The binder covers a mostly helical surface near the end of the target, a DNA-binding protein from Hyphomonas. Greasy side chains, one tryptophan among them, form the middle of this surface, with acidic and basic residues scattered around them. A good partner therefore has to bury oil and answer charge at the same time. The structures and the verdicts below are all a computational model's predictions; nothing here was measured.

Target sequence: MVGSKIRALRISQNRTLAELGAELGISHQQLQKYETGTNRLSAGMLSLVAEALRVPIADLFEDDSEDDASVNDPAARIRAECHDWINRTRSLEKLDSMARVLKALATG

The binder is a 70-residue minibinder made of three helices. Helix 1 and helix 3 both lie along the target, and helix 2 adds contacts near the target's last residues.

Starting binder sequence: SSSERRRSIEFYEFIVRFTRSYARYAARRGDRRLARRARRFLRDLREAARGSPSPRDAVRRVLRRWLRSQ

The two are predicted to dock like this:
Amino acid sequence: MVGSKIRALRISQNRTLAELGAELGISHQQLQKYETGTNRLSAGMLSLVAEALRVPIADLFEDDSEDDASVNDPAARIRAECHDWINRTRSLEKLDSMARVLKALATG
Amino acid sequence: SSSERRRSIEFYEFIVRFTRSYARYAARRGDRRLARRARRFLRDLREAARGSPSPRDAVRRVLRRWLRSQ
Repeated sequence: MVGSKIRALRISQNRTLAELGAELGISHQQLQKYETGTNRLSAGMLSLVAEALRVPIADLFEDDSEDDASVNDPAARIRAECHDWINRTRSLEKLDSMARVLKALATG
Repeated sequence: SSSERRRSIEFYEFIVRFTRSYARYAARRGDRRLARRARRFLRDLREAARGSPSPRDAVRRVLRRWLRSQ
């Protein structure tokens, strides 16, 4: 599982959840949810994590077929890009309007 | 007020940048229908804002129209 690989790499580098989370711009609680598999990692977040851990992104995928399906789905990659936008703003008005844009464009 | 107008313009510009980014990404991934829809939505935003004293309200009007027509 990608989350458990991230945890193993982080621990092997003697880094805390707080330290890696700060580098990624997320809370240690959010990072913990990624590591346990409670939250899914977007393609954009996976790239940031790989960069922060200083490993090739392929090292996060040790033999996991689920991620192969994500790579082959153009809609999934577009979805991941939108998730990165959402995570970059804390404004409720901006978030609500972004969600409405996605809804307006998706229904057709 | 001038603060409120600046915030209205900032909000509008944020939504324009988001929509443009989405359209570009859709086009690069080969989803031409989605890319065309996103570009048309962006055009509607720009046209509505040109005729509006409140860019924020223009965004809201365009969103309401698109969501209703779907």

On the target, the greasy residues to remember are Ile78, Cys82, Trp85, Met98, Val101, Leu102 and Leu105. The charged ones are Arg77, Glu81, Glu93, Lys94, Arg100 and Lys103. Each question below changes the baseline, meaning the best design so far, and each is worth a guess before reading on.

Starting from the original binder, what happens when two aromatic residues of helix 1 become polar or charged, through F11H and Y25R? This design scores above the baseline, and it becomes the new baseline. The model could not place the starting binder reliably, so the old contacts of Phe11 and Tyr25 are unknown. In the new pose, binder His11 lies against target Glu93 and Lys94 and hydrogen-bonds to Ser97, while binder Arg25 rests on Glu81. Opposite charge probably helps Arg25 there, but the two mutations were made together and their shares can't be separated.

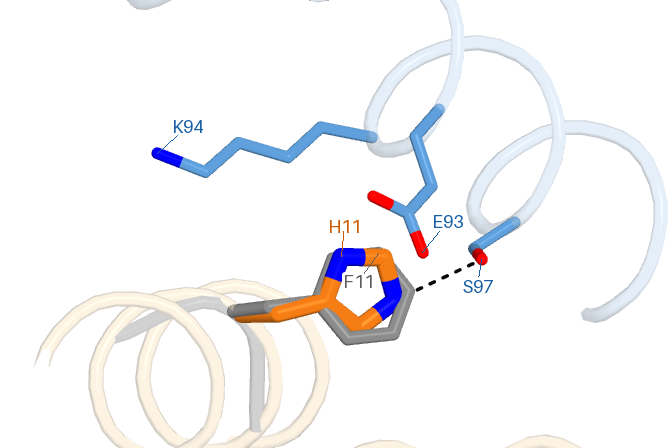
F11H in close-up, with the old binder laid onto the new pose: old side chain gray, new one orange, and target residues Glu93, Lys94 and Ser97 blue. Here and below, any dashes link polar atoms that lie close in one sampled model; the text counts only contacts that most of the models share.

Can a larger aromatic serve at position 14 of helix 1, with a tyrosine in helix 3, as in F14W plus L63Y? The design scores far below the baseline, which stays as it was. Binder Phe14 had been packed among target Trp85, Thr89, Lys94 and Met98, and binder Leu63 against Ser97, Arg100 and Val101. With both replaced, the model no longer finds a dependable pose. Both new side chains are bigger than the old ones, so crowding is a plausible cause, though either mutation could be responsible.

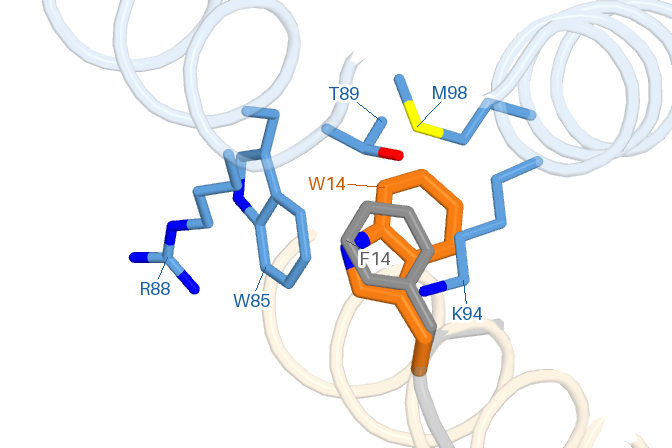
F14W in close-up, with the variant laid onto the earlier design's pose, near target residues Trp85, Thr89, Lys94 and Met98.

What if position 14 takes a histidine instead, alongside R29G at the end of helix 1 and L63I in helix 3? The predicted effect is positive, and all three mutations are carried forward. Binder His14 keeps the four neighbors that Phe14 had and adds a hydrogen bond to target Thr89. Ile63 touches the same residues as Leu63 did, and Gly29 makes only slight contact with Pro74 and Arg77. The pose also shifts: binder Ser21 and Tyr22 gain contacts with the target, while Leu34 and Leu67 each lose one. The polar bond at Thr89 may contribute, but the shift and the companion mutations blur the credit.

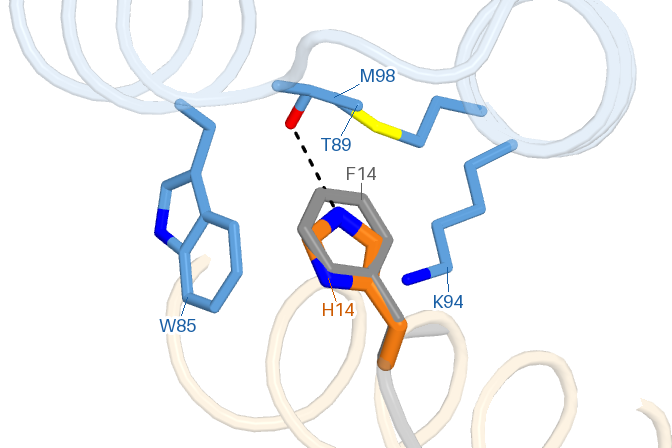
F14H in close-up, with the old binder laid onto the new pose, beside target residues Trp85, Thr89, Lys94 and Met98.

How does the baseline respond to R37Y in helix 2 together with I63E and L67Q in helix 3? It scores far above this design, so none of the three is kept. Binder Arg37 had hydrogen-bonded to the backbone of target Ala104 and Leu105 and lain against Thr107. Ile63 had covered Ser97, Arg100 and Val101, and Leu67 had covered Lys103 and Ala104. The variant has no reliable pose in which to look for replacements. Two greasy contacts turned polar or charged at once, which is a likely but unproven reason.

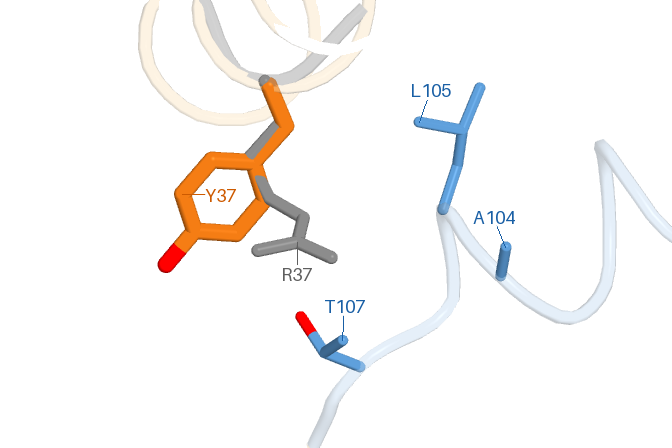
R37Y in close-up, with the variant laid onto the earlier design's pose, near target residues Ala104, Leu105 and Thr107.

Does helix 1 gain or lose from R17G and Y22F, one removing a long charged side chain and the other a single hydroxyl? It gains: the design scores above the baseline and replaces it. Binder Arg17 had lain on target Trp85, and Gly17 now only grazes it. Phe22 meets the same four residues as Tyr22 did, namely Ile78, Cys82, Leu102 and Leu105. Because that pocket is greasy, losing the hydroxyl may suit it, but the pair was not split. Binder Ser21 and Ala38 also pick up contacts, with Glu81 and Leu105.

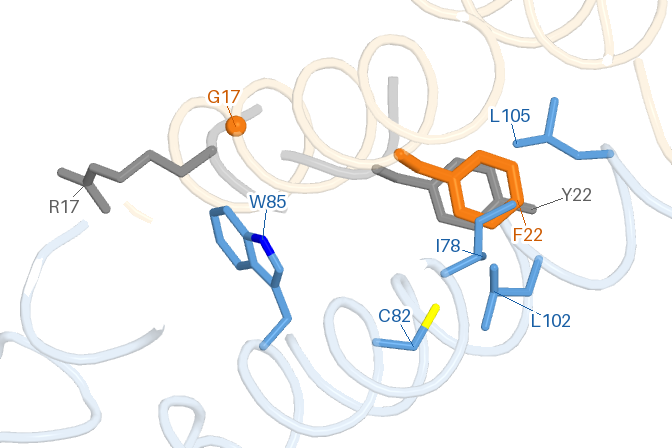
Y22F and R17G in close-up, with target residues Ile78, Cys82, Trp85, Leu102 and Leu105.

Now two more helix 1 changes: H14F, which restores an earlier residue, and F18L. Above or below? Far below, and the baseline is unchanged. Binder His14 had its hydrogen bond to target Thr89 as well as contacts with Trp85 and Lys94, while Phe18 sat among Trp85, Met98, Val101 and Leu102. The model cannot place the variant with any assurance. Leucine is smaller than phenylalanine and not aromatic, so it may fill this greasy site poorly, yet the loss of His14 could matter too.

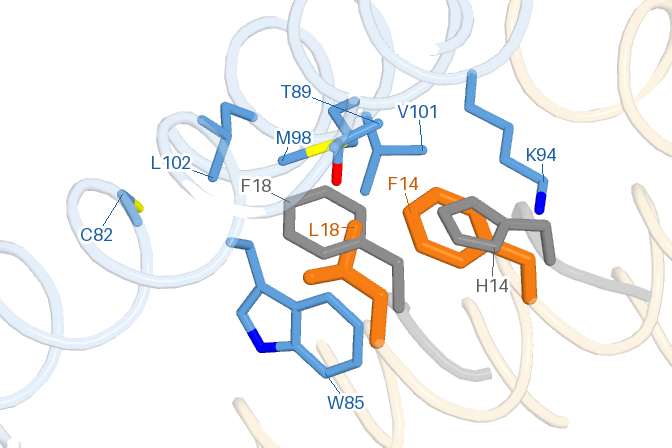
H14F and F18L in close-up, around target residues Cys82, Trp85, Thr89, Lys94, Met98, Val101 and Leu102.

What do E10P in helix 1, F41Y in helix 2 and L67I in helix 3 do together? Their predicted effect is strongly negative, so the baseline keeps its original residues. Binder Glu10 had little to lose, with only a faint contact to target Lys94. Phe41 had packed on Val101 and Leu105, and Leu67 on Lys103 and Ala104. No trustworthy pose remains. Proline fits badly inside a helix, which makes E10P a natural suspect, but nothing here isolates it.

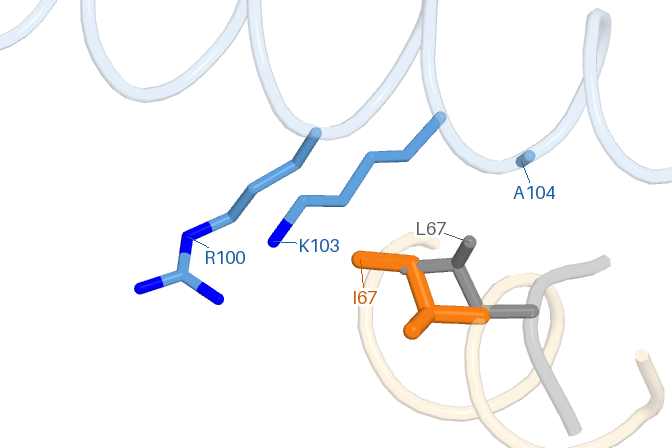
L67I in close-up, beside target residues Arg100, Lys103 and Ala104.

Would smaller or oppositely charged groups do, with R28S in helix 1 and L67D in helix 3? The design scores below the baseline and is set aside. Binder Arg28 had formed a salt bridge with target Asp63, and Ser28 has no steady partner. Leu67 had packed on Lys103 and Ala104, whereas Asp67 makes only light contact with Arg100 and Ala104. Binder Trp66 gains Ala104, and Arg37 loses its bond to the backbone of Thr107. Lost charge pairing and lost greasy contact both fit the result, and the design can't rank them.

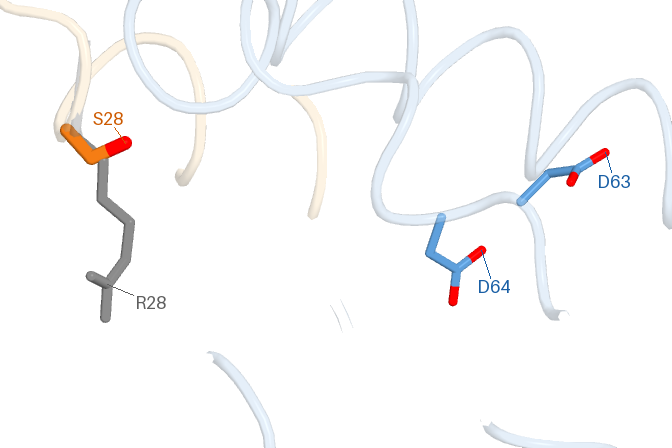
R28S in close-up, with target residues Asp63 and Asp64.

What follows from three neighboring helix 1 mutations, R25L, A26E and R28H? A design that scores far below the baseline, which therefore stands. Binder Arg25 had paired with target Glu81, despite lying near the like-charged Arg77; Leu25 moves to Ala75, Ile78 and Arg79 instead. Glu26 loses a faint contact with Ile78, and His28 trades the salt bridge to Asp63 for contact with Pro74 and Ile78. The pose shifts, and His11 and His14 lose contacts as well. Leucine cannot replace arginine's charge beside Glu81, which may be part of the cost.

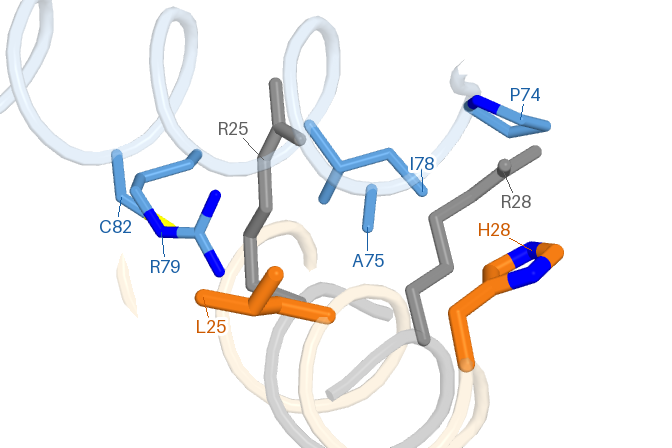
R25L and R28H in close-up, with the old binder laid onto the new pose, near target residues Pro74, Ala75, Ile78, Arg79 and Cys82.

Is a tyrosine welcome back at position 22, when F22Y comes with Q70N at the binder's tail? No: the predicted effect is negative, and the baseline remains. Tyr22 touches the same target residues as Phe22, so the contact list alone doesn't explain the drop. Binder Gln70 had hydrogen-bonded to Thr107 and to the backbone of Gly108; Asn70 bonds to the backbone of Ala104 instead, while still packing on Thr107. An added hydroxyl in a greasy pocket is one possible cost, and the shorter side chain at 70 is another.

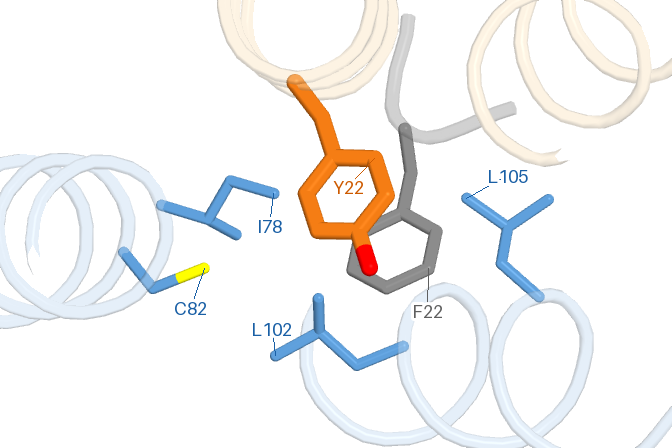
F22Y in close-up, with target residues Ile78, Cys82, Leu102 and Leu105.

How does the baseline fare when the loop after helix 1 takes D31F and helix 3 takes R64D? This design scores above it and becomes the new baseline. Binder Asp31 had no steady partner, whereas Phe31 packs on target Pro74, Ala75 and Ile78. Arg64 had only brushed Arg100, a residue of the same charge, and Asp64 forms a salt bridge with it. New greasy contact and better-matched charge both plausibly help, in proportions the design doesn't reveal.

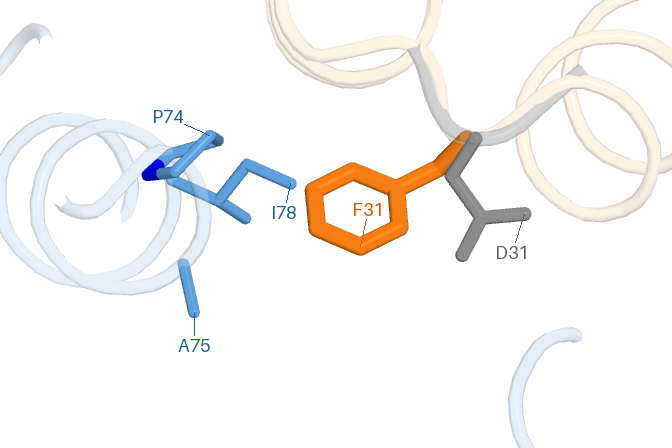
D31F in close-up, with the old binder laid onto the new pose, near target residues Pro74, Ala75 and Ile78.

Can helix 2 hold a bulky residue at position 38, with A38Y paired with the mild swap R56K in helix 3? The score falls far below the baseline, so neither mutation stays. Binder Lys56 keeps both the packing and the salt bridge that Arg56 had with target Glu93. Tyr38 still touches Leu105, as Ala38 did, but Phe22 loses Leu105, Phe31 loses Ala75 and Ser21 loses Glu81. Tyrosine's much larger size may be what disturbs these neighbors.

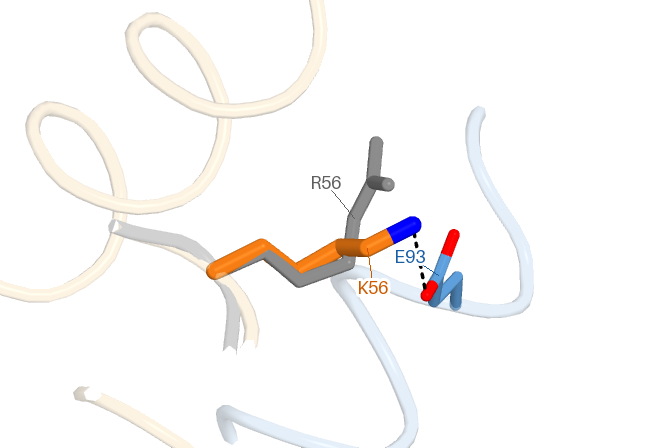
R56K in close-up, with the old binder laid onto the new pose, beside target residue Glu93.

What about a more modest increase at the same place, A38V, with R33Q also in helix 2? The design still scores below the baseline and is not adopted. Binder residue 33 has no steady target contact before or after, and Val38 touches Leu105 just as Ala38 did. The contacts therefore don't explain the drop. Valine's extra bulk is a reasonable guess, in keeping with the previous answer.

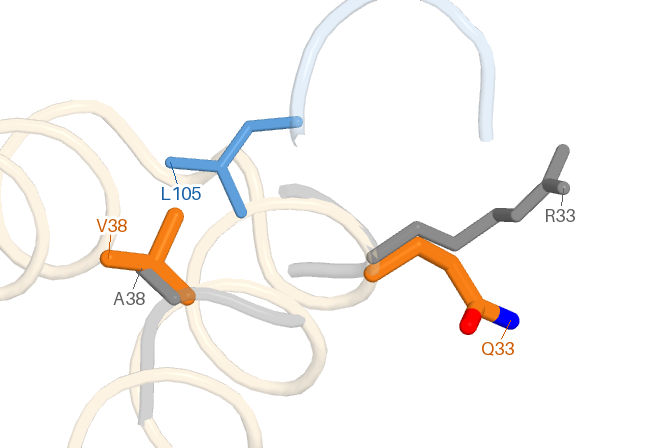
A38V and R33Q in close-up, with the old binder laid onto the new pose, near target residue Leu105.

Does it matter if R28E, F31L and R46Q arrive together, in helix 1, the loop and helix 2? Hardly: the score is level with the baseline, which is retained. In this baseline binder Arg28 has no steady partner, and Glu28 gains a salt bridge with target Arg77. Leu31 keeps Pro74 but gives up Ala75 and Ile78, and residue 46 contacts nothing in either version. A gained charge pair may offset the lost greasy contact, though the design can't confirm it.

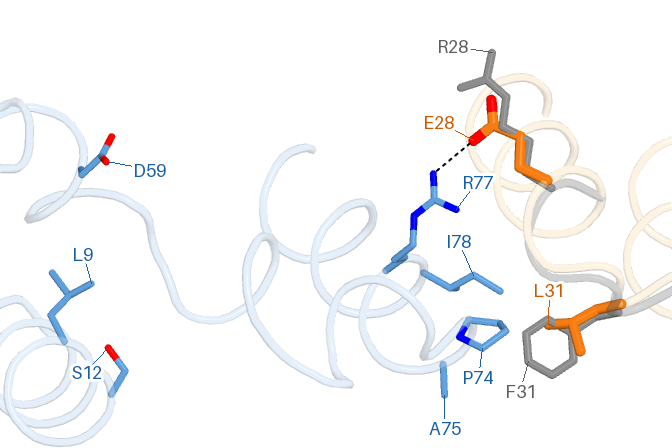
F31L and R28E in close-up, with target residues including Pro74, Ala75, Arg77 and Ile78.

Will a branched greasy residue do at position 18, in F18I with R32V in helix 2 and R60E in helix 3? The predicted effect is strongly negative, and the baseline holds. Binder Phe18 had been surrounded by target Cys82, Trp85, Met98, Val101 and Leu102. Arg32 had no steady contact, and Arg60 only a light one with Glu93 and Arg100. The variant has no dependable pose. Isoleucine lacks the aromatic ring, so Phe18 is the likeliest loss, though not a proven one.

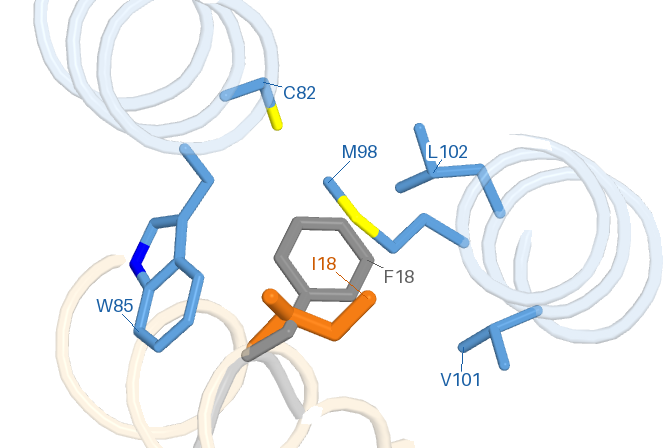
F18I in close-up, with the variant laid onto the earlier design's pose, near target residues Cys82, Trp85, Met98, Val101 and Leu102.

Finally, what if charge is reversed at position 56 of helix 3, with R56E, while helix 1 takes R28Q? The score is about equal to the baseline's, so the baseline is kept. Binder Arg56 had a salt bridge with target Glu93, and Glu56 now sits near that residue with the same charge. Gln28, like Arg28, has no steady partner. One would expect the clash of charge to cost something, and the contacts don't show why it doesn't.

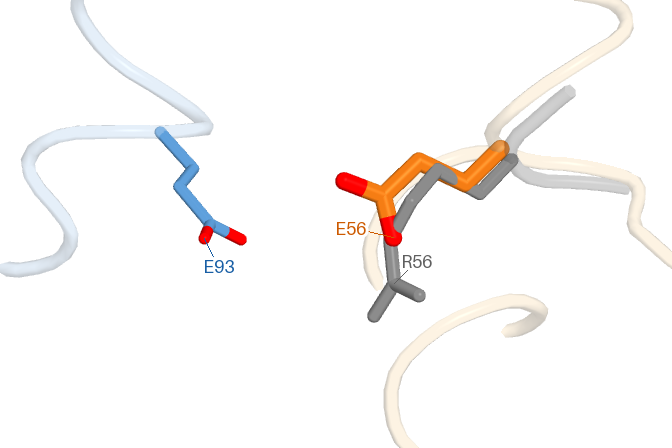
R56E in close-up, beside target residue Glu93.

The overall best is thus the design that brought in D31F and R64D. It also carries F11H, F14H, R17G, Y22F, Y25R, R29G and L63I, and it scores far above the starting binder, with a confidently predicted interface.

Best binder sequence: SSSERRRSIEHYEHIVGFTRSFARRAARGGFRRLARRARRFLRDLREAARGSPSPRDAVRRVIDRWLRSQ

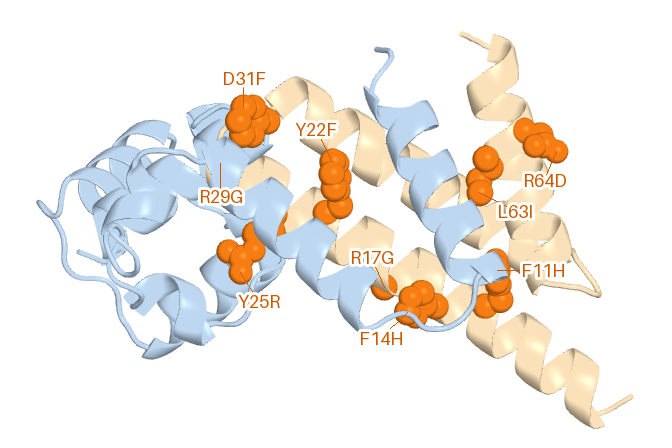
The whole final complex, target pale blue and binder pale orange, with the side chains that differ from the start shown as orange spheres.

What does this target want from a binder? The predictions favor a greasy core carried by helix 1. Phenylalanine at 18 sits among Cys82, Trp85, Met98, Val101 and Leu102, and both designs that replaced it fell far, though always with other mutations present. Phenylalanine at 22 is favored over tyrosine in both directions tried, again never alone. Greasy residues at 41, 63 and 67 extend the core, and polar or charged replacements at these positions appear only in designs that scored lower. At 31 a greasy side chain suits Pro74, and leucine seems about as acceptable as phenylalanine.

Around that core, the predictions favor matched polarity: histidine at 11 and 14, arginine at 25 facing Glu81, arginine at 37 reaching the backbone near the target's end, and aspartate at 64 facing Arg100. Not every charge pair matters equally, since the designs that changed 28 in the final baseline, or reversed the charge at 56, held level.

The things to avoid are extra bulk at 38, where alanine does better than valine or tyrosine in the designs tried; tryptophan at 14; and, more tentatively, proline within helix 1. A preserved contact is no guarantee either, because several designs kept their listed contacts at a mutated position and still scored lower.